# A minibinder against a bacterial PadR-domain transcription regulator

Target sequence: MDINERSKFKHLTAFILVLLAEKNYSPREVKKSLLENFPGFTRDMSTVYRCLSSLEKEGLVTVDWYLPDGGAAKKIYSLTEKGWGALYEWKEDIVIRKRNFEVFLKKFENLLEGEK

Starting binder sequence: SNRSKNGKRTPAERKQYIKENIPLFKAFVDLAEAKIAGASDAELEKLFAKIAELGKGLDEEYVAEDVEAIMEDGETALPDMRRGVAFLEKLDAQ

A model of the two together, with the target as the first chain:
């Protein structure tokens, strides 16, 4: 896998991990929660499935299959202890990215205002 | 039957319900394999019809989401559907 391809999933990974820290979810529920909570999320189900599969391989989430009292059998994802660790590392990265974006927007606003 | 007062399935009803899930998930495996193999639209349509029939009464919205996931990326979906079959068969054997 290309290192740049792995970088493409970093932000999606962080958002999936933070949702799973709140609650256990099926893949469909993860996609629904991403769409409801994060402006601009537009990824399809295959992207969500692929990310969850990668997280499971890395030991950051576990999957349990269960048969509800009605309906089809479902996968439920849960955050592991290792997954909590990764989430805290992501939190640090997100803080830095937020600060950088704020600096960018401040510089852009100053250009538009023509401040001296 | 040993149906509870709250409408919970009896052991016999739950056993039948597990048996209904198995052919549905095997059909998901068939669909994923057919998608990966480049099956014709006509072949896929037969599998869609089979899945629709097998999924009646099993939360059709979730069944449709699994079909969508398979059609978007059969290679990622296939191992998941196989694990679903294995889970159900293990549960049925208990």
């Amino acid at each position: 896998m290309d290192i740049n391809e792995r970088s493409k999933f970093k932000h999606l990974t962080a958002f999936i991990l933070v949702l799973l820290a709140e609650k256990n979810y099926s893949p469909r529920e993860v996609k629904k929660s991403l769409l409801e909570n994060f402006p601009g999320f537009t990824r399809d189900m295959s992207t969500v499935y692929r990310c969850l599969s990668s997280l499971e391989k890395e030991g950051l989430v576990t999957v349990d299959w269960y048969l509800p009292d009605g309906g089809a059998a479902k996968k439920i994802y849960s955050l592991t202890e290792k997954g909590w660790g990764a989430l805290y590392e992501w939190k640090e990265d997100i803080v830095i990215r937020k600060r950088n974006f704020e600096v960018f927007l401040k510089k852009f606003e100053n250009l538009l205002e023509g401040e001296k | 039957s040993n149906r509870s007062k709250n409408g919970k399935r009896t052991p016999a009803e739950r056993k039948q319900y597990i048996k209904e899930n198995i052919p549905l998930f095997k059909a998901f495996v068939d669909l994923a394999e057919a998608k990966i193999a480049g099956a014709s639209d006509a072949e896929l349509e037969k599998l869609f019809a089979k899945i629709a029939e097998l999924g009646k009464g099993l939360d059709e919205e979730y069944v449709a989401e699994d079909v969508e996931a398979i059609m978007e990326d059969g290679e990622t979906a296939l191992p998941d559907m196989r694990r679903g079959v294995a889970f159900l068969e293990k549960l049925d054997a208990q």

The target was a bacterial transcription regulator containing a PadR N-terminal domain. Part of the site was a hairpin, with Trp65 and Tyr66 on one strand, Lys74 and Lys75 on the other, and a loop from Leu67 to Ala73 between them. Helices 1 and 4 of the 94-residue binder lay against this hairpin, while helix 3 faced a helical surface bearing target Arg28, Ser46, Tyr49 and Arg50.

Nothing was measured; all structures and outcomes here were computed predictions. Each mutant was made from the best design so far, called the baseline, and compared with it.

## The hairpin and its hydrophobic face

The first mutant combined R14I in helix 1 with F87I in helix 4. Binder Arg14 had rested on target Leu67 and hydrogen-bonded to its backbone, while Phe87 had covered target Trp65 and Tyr66. Relative to the baseline, the pair was predicted to strongly disfavor complex formation. The mutant could not be placed reliably on the target. Isoleucine offers neither a side-chain hydrogen bond nor an aromatic face, so either edit might have been responsible.

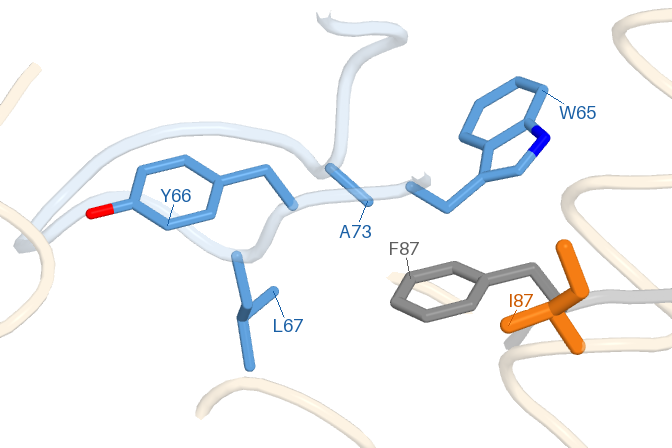
F87I beside target Trp65, Tyr66, Leu67 and Ala73, with the old side chain gray, the new one orange and target residues blue. Each close-up shows one of several predicted models, with close polar atoms joined by dashes; the text goes by what most predictions agree on, which may be fewer bonds.

I18V and F25H altered helix 1, where Ile18 had touched target Leu67 and Phe25 had lain against target Trp65 and Ala73. Together they likely disfavored complex formation, according to the prediction. The binding geometry was uncertain, but both edits reduced hydrophobic surface facing a nonpolar patch, a plausible cause.

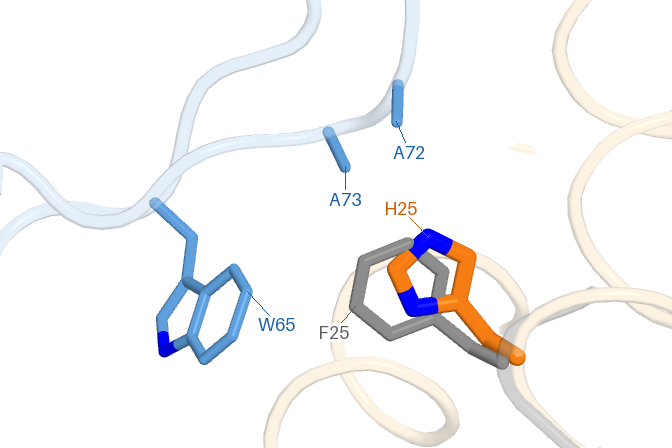
F25H, laid onto the earlier design's pose, near target Trp65, Ala72 and Ala73.

Y17N replaced a helix 1 tyrosine that had spread over target Leu67, Asp69, Gly70 and Gly71, hydrogen-bonding to the glycine backbones. Adding it was expected to make binding tighter, and it entered the baseline. Binder Asn17 still touched target Leu67 and Gly70 and bonded to Gly71, whose backbone now also engaged binder Asn21. Binder Arg9 traded a bond to the target Asp69 backbone for contact with Gly70. Glycine leaves the main chain accessible, and a compact amide probably fitted there better than a ring.

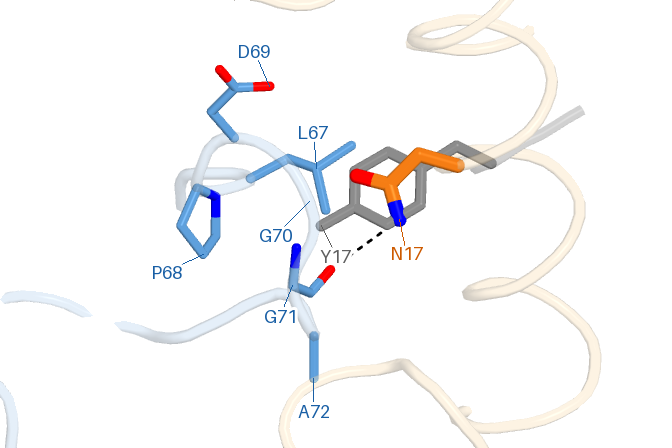
Y17N against the target loop from Leu67 to Ala72.

F87V changed only the helix 4 phenylalanine, which now spanned target Trp65, Tyr66 and Leu67. With this edit applied, predicted binding went down sharply. No dependable model of the complex emerged. Valine was presumably too short to cover the patch, a reading consistent with the earlier mutant containing F87I.

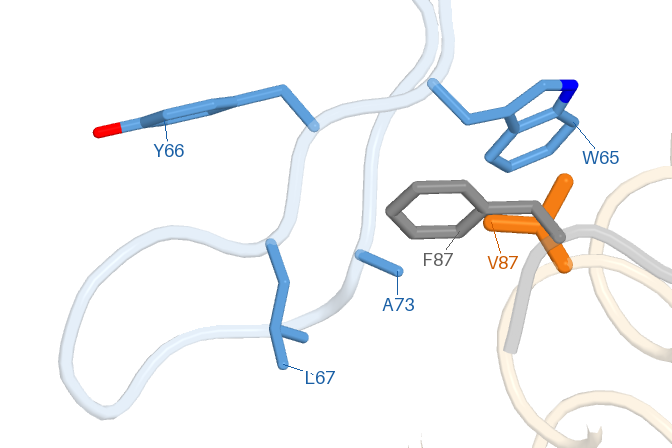
F87V beside target Trp65, Tyr66, Leu67 and Ala73.

## The loop tip and the helical surface

R9L came with A69Y. Binder Arg9, in the loop before helix 1, had touched target Gly70 and formed a salt bridge with Asp69; Ala69, in helix 3, had met target Tyr49. The takeaway was that predicted binding improved, and both edits were carried forward. Binder Leu9 rested on target Asp69, and binder Tyr69 on target Tyr49. Binder Arg14 gained packing on target Leu67 and a salt bridge to Asp69. Broader aromatic contact or the rearranged charge pairing could have helped, but neither edit was tested alone.

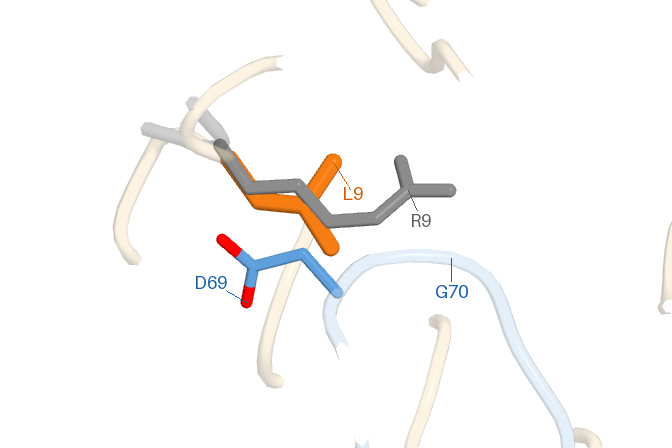
R9L next to target Asp69 and Gly70.

N17R exchanged the binder asparagine that had touched target Leu67 and bonded to the Gly70 and Gly71 backbones. Against the baseline, it seemed to greatly disfavor the modelled complex. Binder Arg17 bonded to the target Asp69 backbone instead, and binder Arg14 lost its hold on target Leu67 and Asp69. The long cation probably could not reproduce the amide's fit at the glycines.

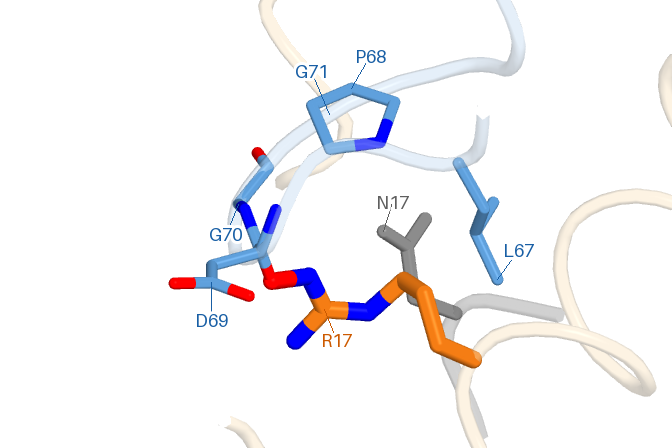
N17R against the target loop from Leu67 to Gly71.

E72Y in helix 3 was paired with R83K in helix 4. Binder Glu72 had bonded to the target Ser46 backbone near Asp44, while binder Arg83 had paired with target Glu56 and touched Trp65, close to Lys75. The edits likely left computed complex formation unaffected and were not kept. Binder Tyr72 lay on target Ser46 and Arg50, and binder Lys83 retained only target Trp65. Relief of like-charge repulsion may have offset the lost polar bonds.

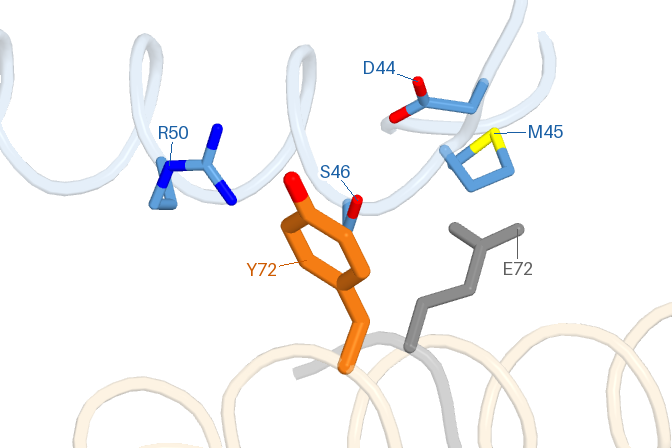
E72Y near target Asp44, Met45, Ser46 and Arg50.

K8H and G84L altered a binder loop lysine that had grazed target Asp69 and a helix 4 glycine that had scarcely reached target Trp65. Adding them was expected to weaken binding. Binder His8 hydrogen-bonded to target Asp69 and binder Leu84 met target Trp65 and Ala73, while binder Arg14 lost its loop contacts. Either new side chain might have disturbed the existing fit despite making contacts of its own.

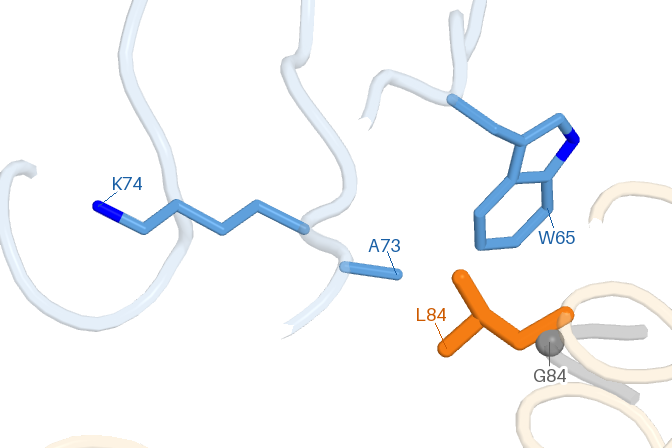
G84L beside target Trp65, Ala73 and Lys74.

N17Y and F25Y placed tyrosines in helix 1, where Asn17 had bonded to target Gly70 and Gly71 and Phe25 had covered target Trp65 and Ala73. With both applied, predicted binding fell steeply. No trustworthy arrangement was obtained. Tyrosine had already ranked below asparagine at position 17; a hydroxyl in the nonpolar contact at position 25 may have added a cost, though this was not isolated.

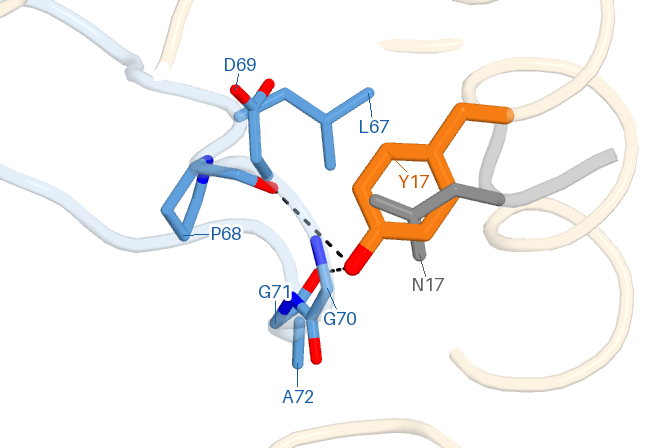
N17Y at the target loop from Leu67 to Ala72.

## Helix 3 and the flank of the hairpin

Y62E was combined with G74V. Binder Tyr62, in helix 3, had leaned on target Arg28 and Lys74, whereas Gly74, in helix 4, had no lasting target contact. In sum, predicted binding held steady, and the baseline stayed. Binder Glu62 only brushed those basic residues, and Val74 made no persistent contact. Charge attraction may have compensated for lost packing, although a contribution from G74V could not be excluded.

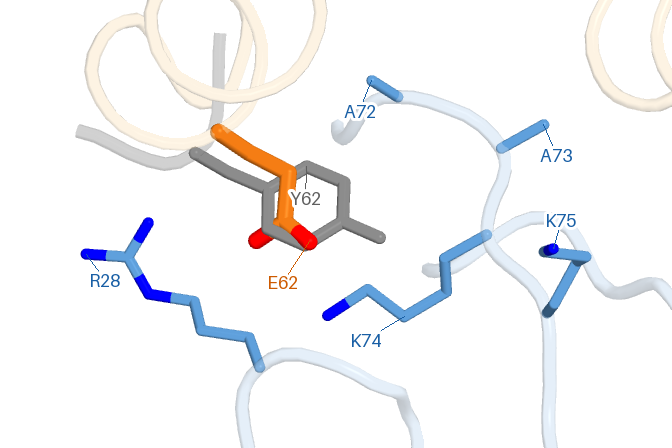
Y62E near target Arg28 and the stretch from Ala72 to Lys75.

D66L replaced a helix 3 aspartate that by now made only glancing contact with target Tyr49. Relative to the baseline, it seemed to favor the modelled complex, and it was retained. Leucine touched Tyr49 just as lightly, so direct contact did not explain the gain. Elsewhere, binder Leu58 gained a main-chain hydrogen bond with target Ala72, binder Tyr62 reached that same alanine, and the binder Leu9 backbone bonded to target Asp69. Leucine's greater helix propensity, or removal of a charge, might have helped helix 3 settle.

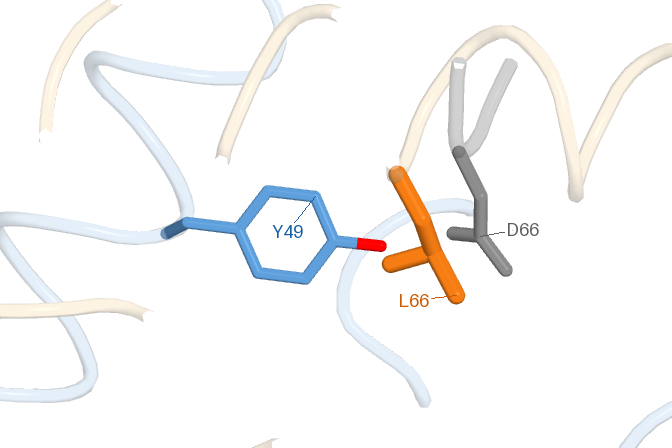
D66L beside target Tyr49.

N21Y changed the helix 1 asparagine that had touched target Ala72 and bridged the backbones of Gly71 and Ala73. By the prediction, it likely disfavored complex formation to a large degree. Binder Tyr21 lay on target Gly71 and Ala72 without those hydrogen bonds. The links from binder Asn17 to target Gly70 and from binder Arg14 to target Asp69 also disappeared. Packing apparently could not replace an amide that both donates and accepts backbone hydrogen bonds.

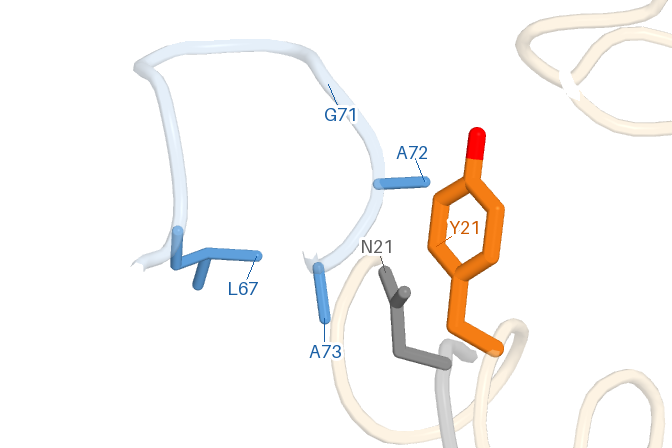
N21Y against target Leu67, Gly71, Ala72 and Ala73.

Y62R replaced the binder ring that now ran along target Ala72, Ala73 and Lys74 and bonded to the Ala73 backbone. Adding it was expected to make binding weaker. Binder Arg62 kept that bond but brought positive charge close to target Arg28. Binder Asp59 lost its salt bridge to target Lys74, and binder Leu58 its bond to target Ala72. Repulsion in this basic neighborhood was a likely cause.

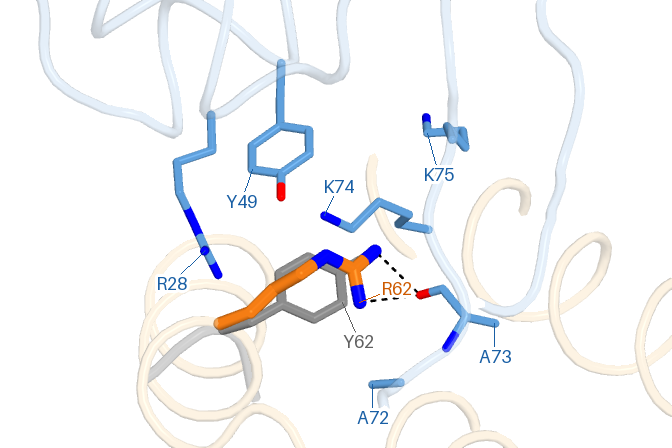
Y62R among target Arg28, Tyr49 and Ala72 to Lys75.

I18V, this time alone, shortened the helix 1 side chain resting on target Leu67. With it applied, predicted binding stayed flat, and isoleucine was kept. Valine still reached Leu67, and its tolerance suggested that F25H, alone or in combination, had caused the earlier pair's decline. Binder Arg14 lost its loop contacts here too, so that loss by itself was a poor explanation for other mutants' setbacks.

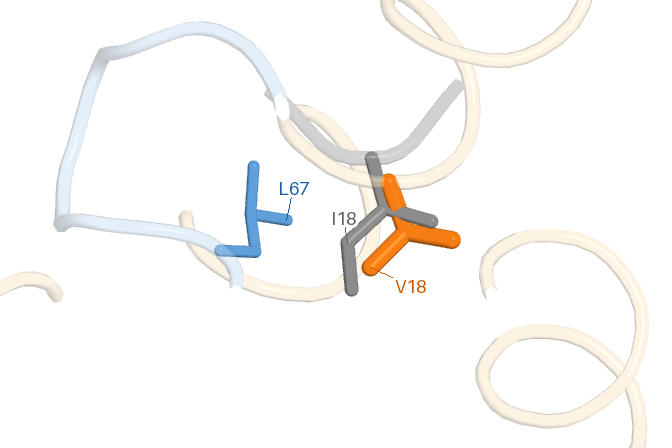
I18V next to target Leu67.

Y69H exchanged the helix 3 ring lying on target Tyr49. The upshot was that computed binding held level, leaving the baseline unchanged. Binder His69 met the same target tyrosine, suggesting that a smaller ring served about equally well.

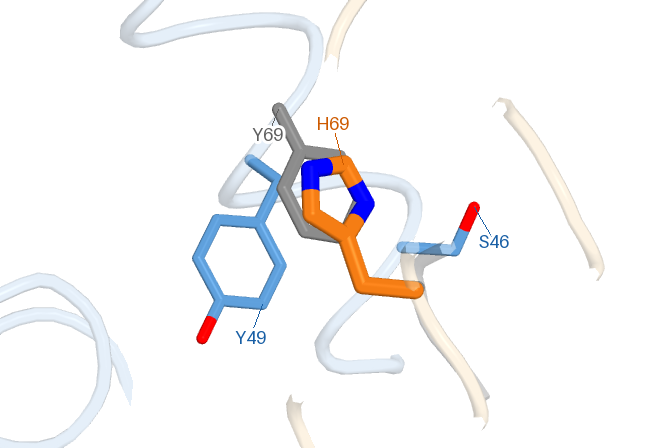
Y69H near target Ser46 and Tyr49.

Y62A cut back the binder tyrosine that had lined target Ala72 to Lys74. Compared with the baseline, it was predicted to disfavor complex formation. Alanine hardly reached target Arg28, and binder Glu65 lost a hydrogen bond to target Tyr49. Unlike glutamate, alanine gave up the ring's packing without supplying a complementary charge, which may explain their different outcomes.

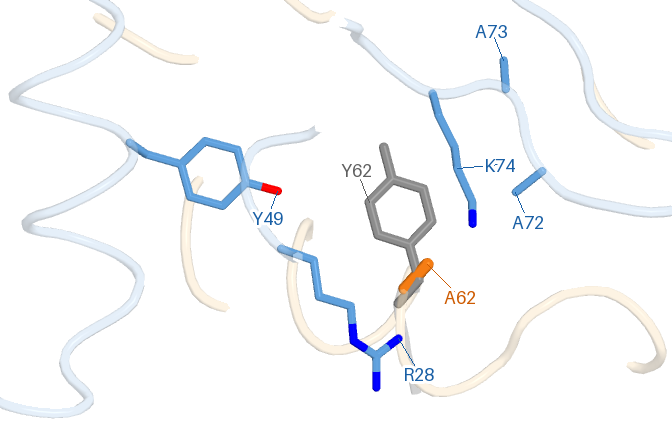
Y62A among target Arg28, Tyr49 and Ala72 to Lys74.

## Polar contacts at the target's glycines and Ser46

N17Q lengthened the binder amide that had bonded to target Gly70 and Gly71. It likely left modelled complex formation unaffected and was not adopted. Binder Gln17 still touched target Leu67 and Gly70, and bonded to the Pro68 and Gly71 backbones. A neutral amide appeared to matter more than its exact reach.

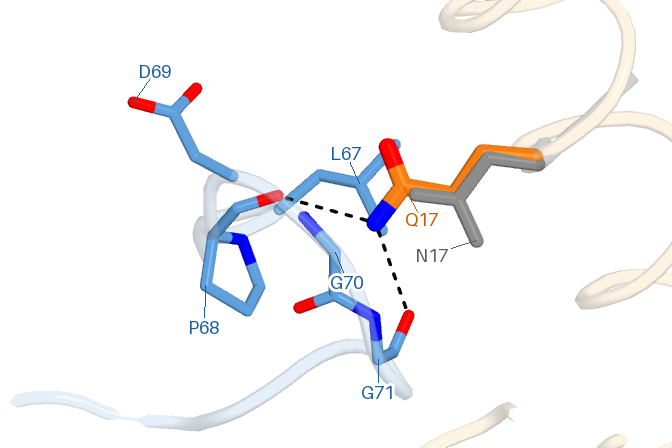
N17Q against the target loop from Leu67 to Gly71.

E72R reversed the charge of the helix 3 glutamate that had hydrogen-bonded to target Ser46 beside Asp44. Adding it was expected to make binding no different, and glutamate stayed. Binder Arg72 formed a salt bridge with target Asp44 and still touched Ser46, but no longer bonded to it. The bond between binder Leu58 and target Ala72 was also lost. These changes may have cancelled, or the position may have contributed little.

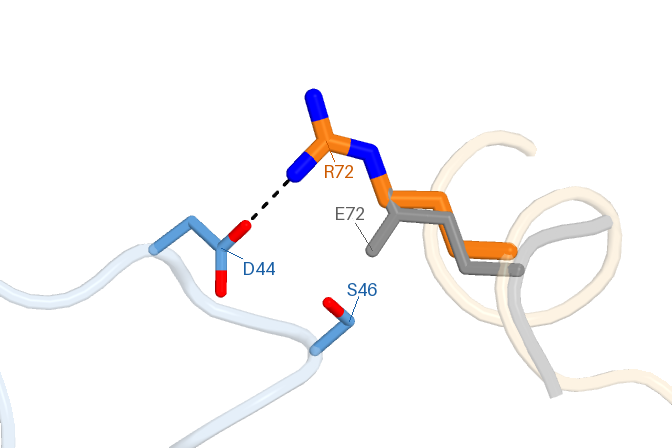
E72R beside target Asp44 and Ser46.

## The interface as a whole

The best design carried R9L, Y17N, D66L and A69Y. Its predicted binding ranked far above that of the start, and its interface was modelled with confidence.

Final binder sequence: SNRSKNGKLTPAERKQNIKENIPLFKAFVDLAEAKIAGASDAELEKLFAKIAELGKGLDEEYVAELVEYIMEDGETALPDMRRGVAFLEKLDAQ

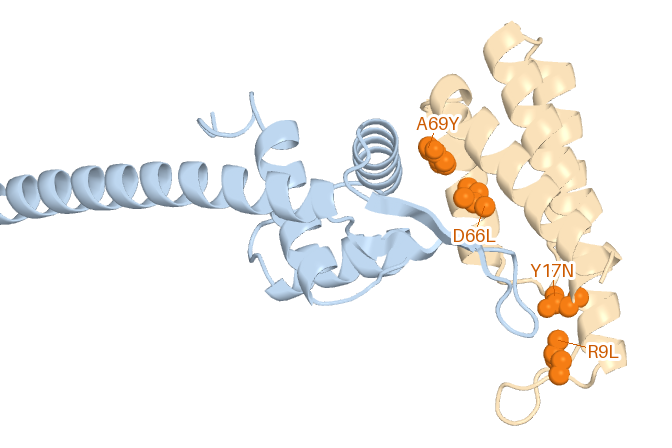
The final complex, with the target pale blue, the binder pale orange and side chains that differ from the start as orange spheres.

The predictions favored a binder that met the target hairpin with amides along its exposed backbone and hydrophobic groups over Trp65 and Leu67. That meant asparagine or glutamine at binder position 17, asparagine at 21 and phenylalanine at 87. Phenylalanine also seemed preferable at 25, although it was changed only in paired edits, while position 18 accepted isoleucine or valine.

On helix 3, the predictions favored tyrosine over arginine or alanine at 62, with glutamate tolerated in one paired mutant, and leucine over aspartate at 66. Tyrosine at 69 was favored jointly with leucine at 9, and histidine could stand in for that ring. Position 72 was permissive. The changes to avoid, by these predictions, were tyrosine or arginine in place of the loop-binding amides, a small branched residue at 87, and added positive charge near target Arg28 and Lys74.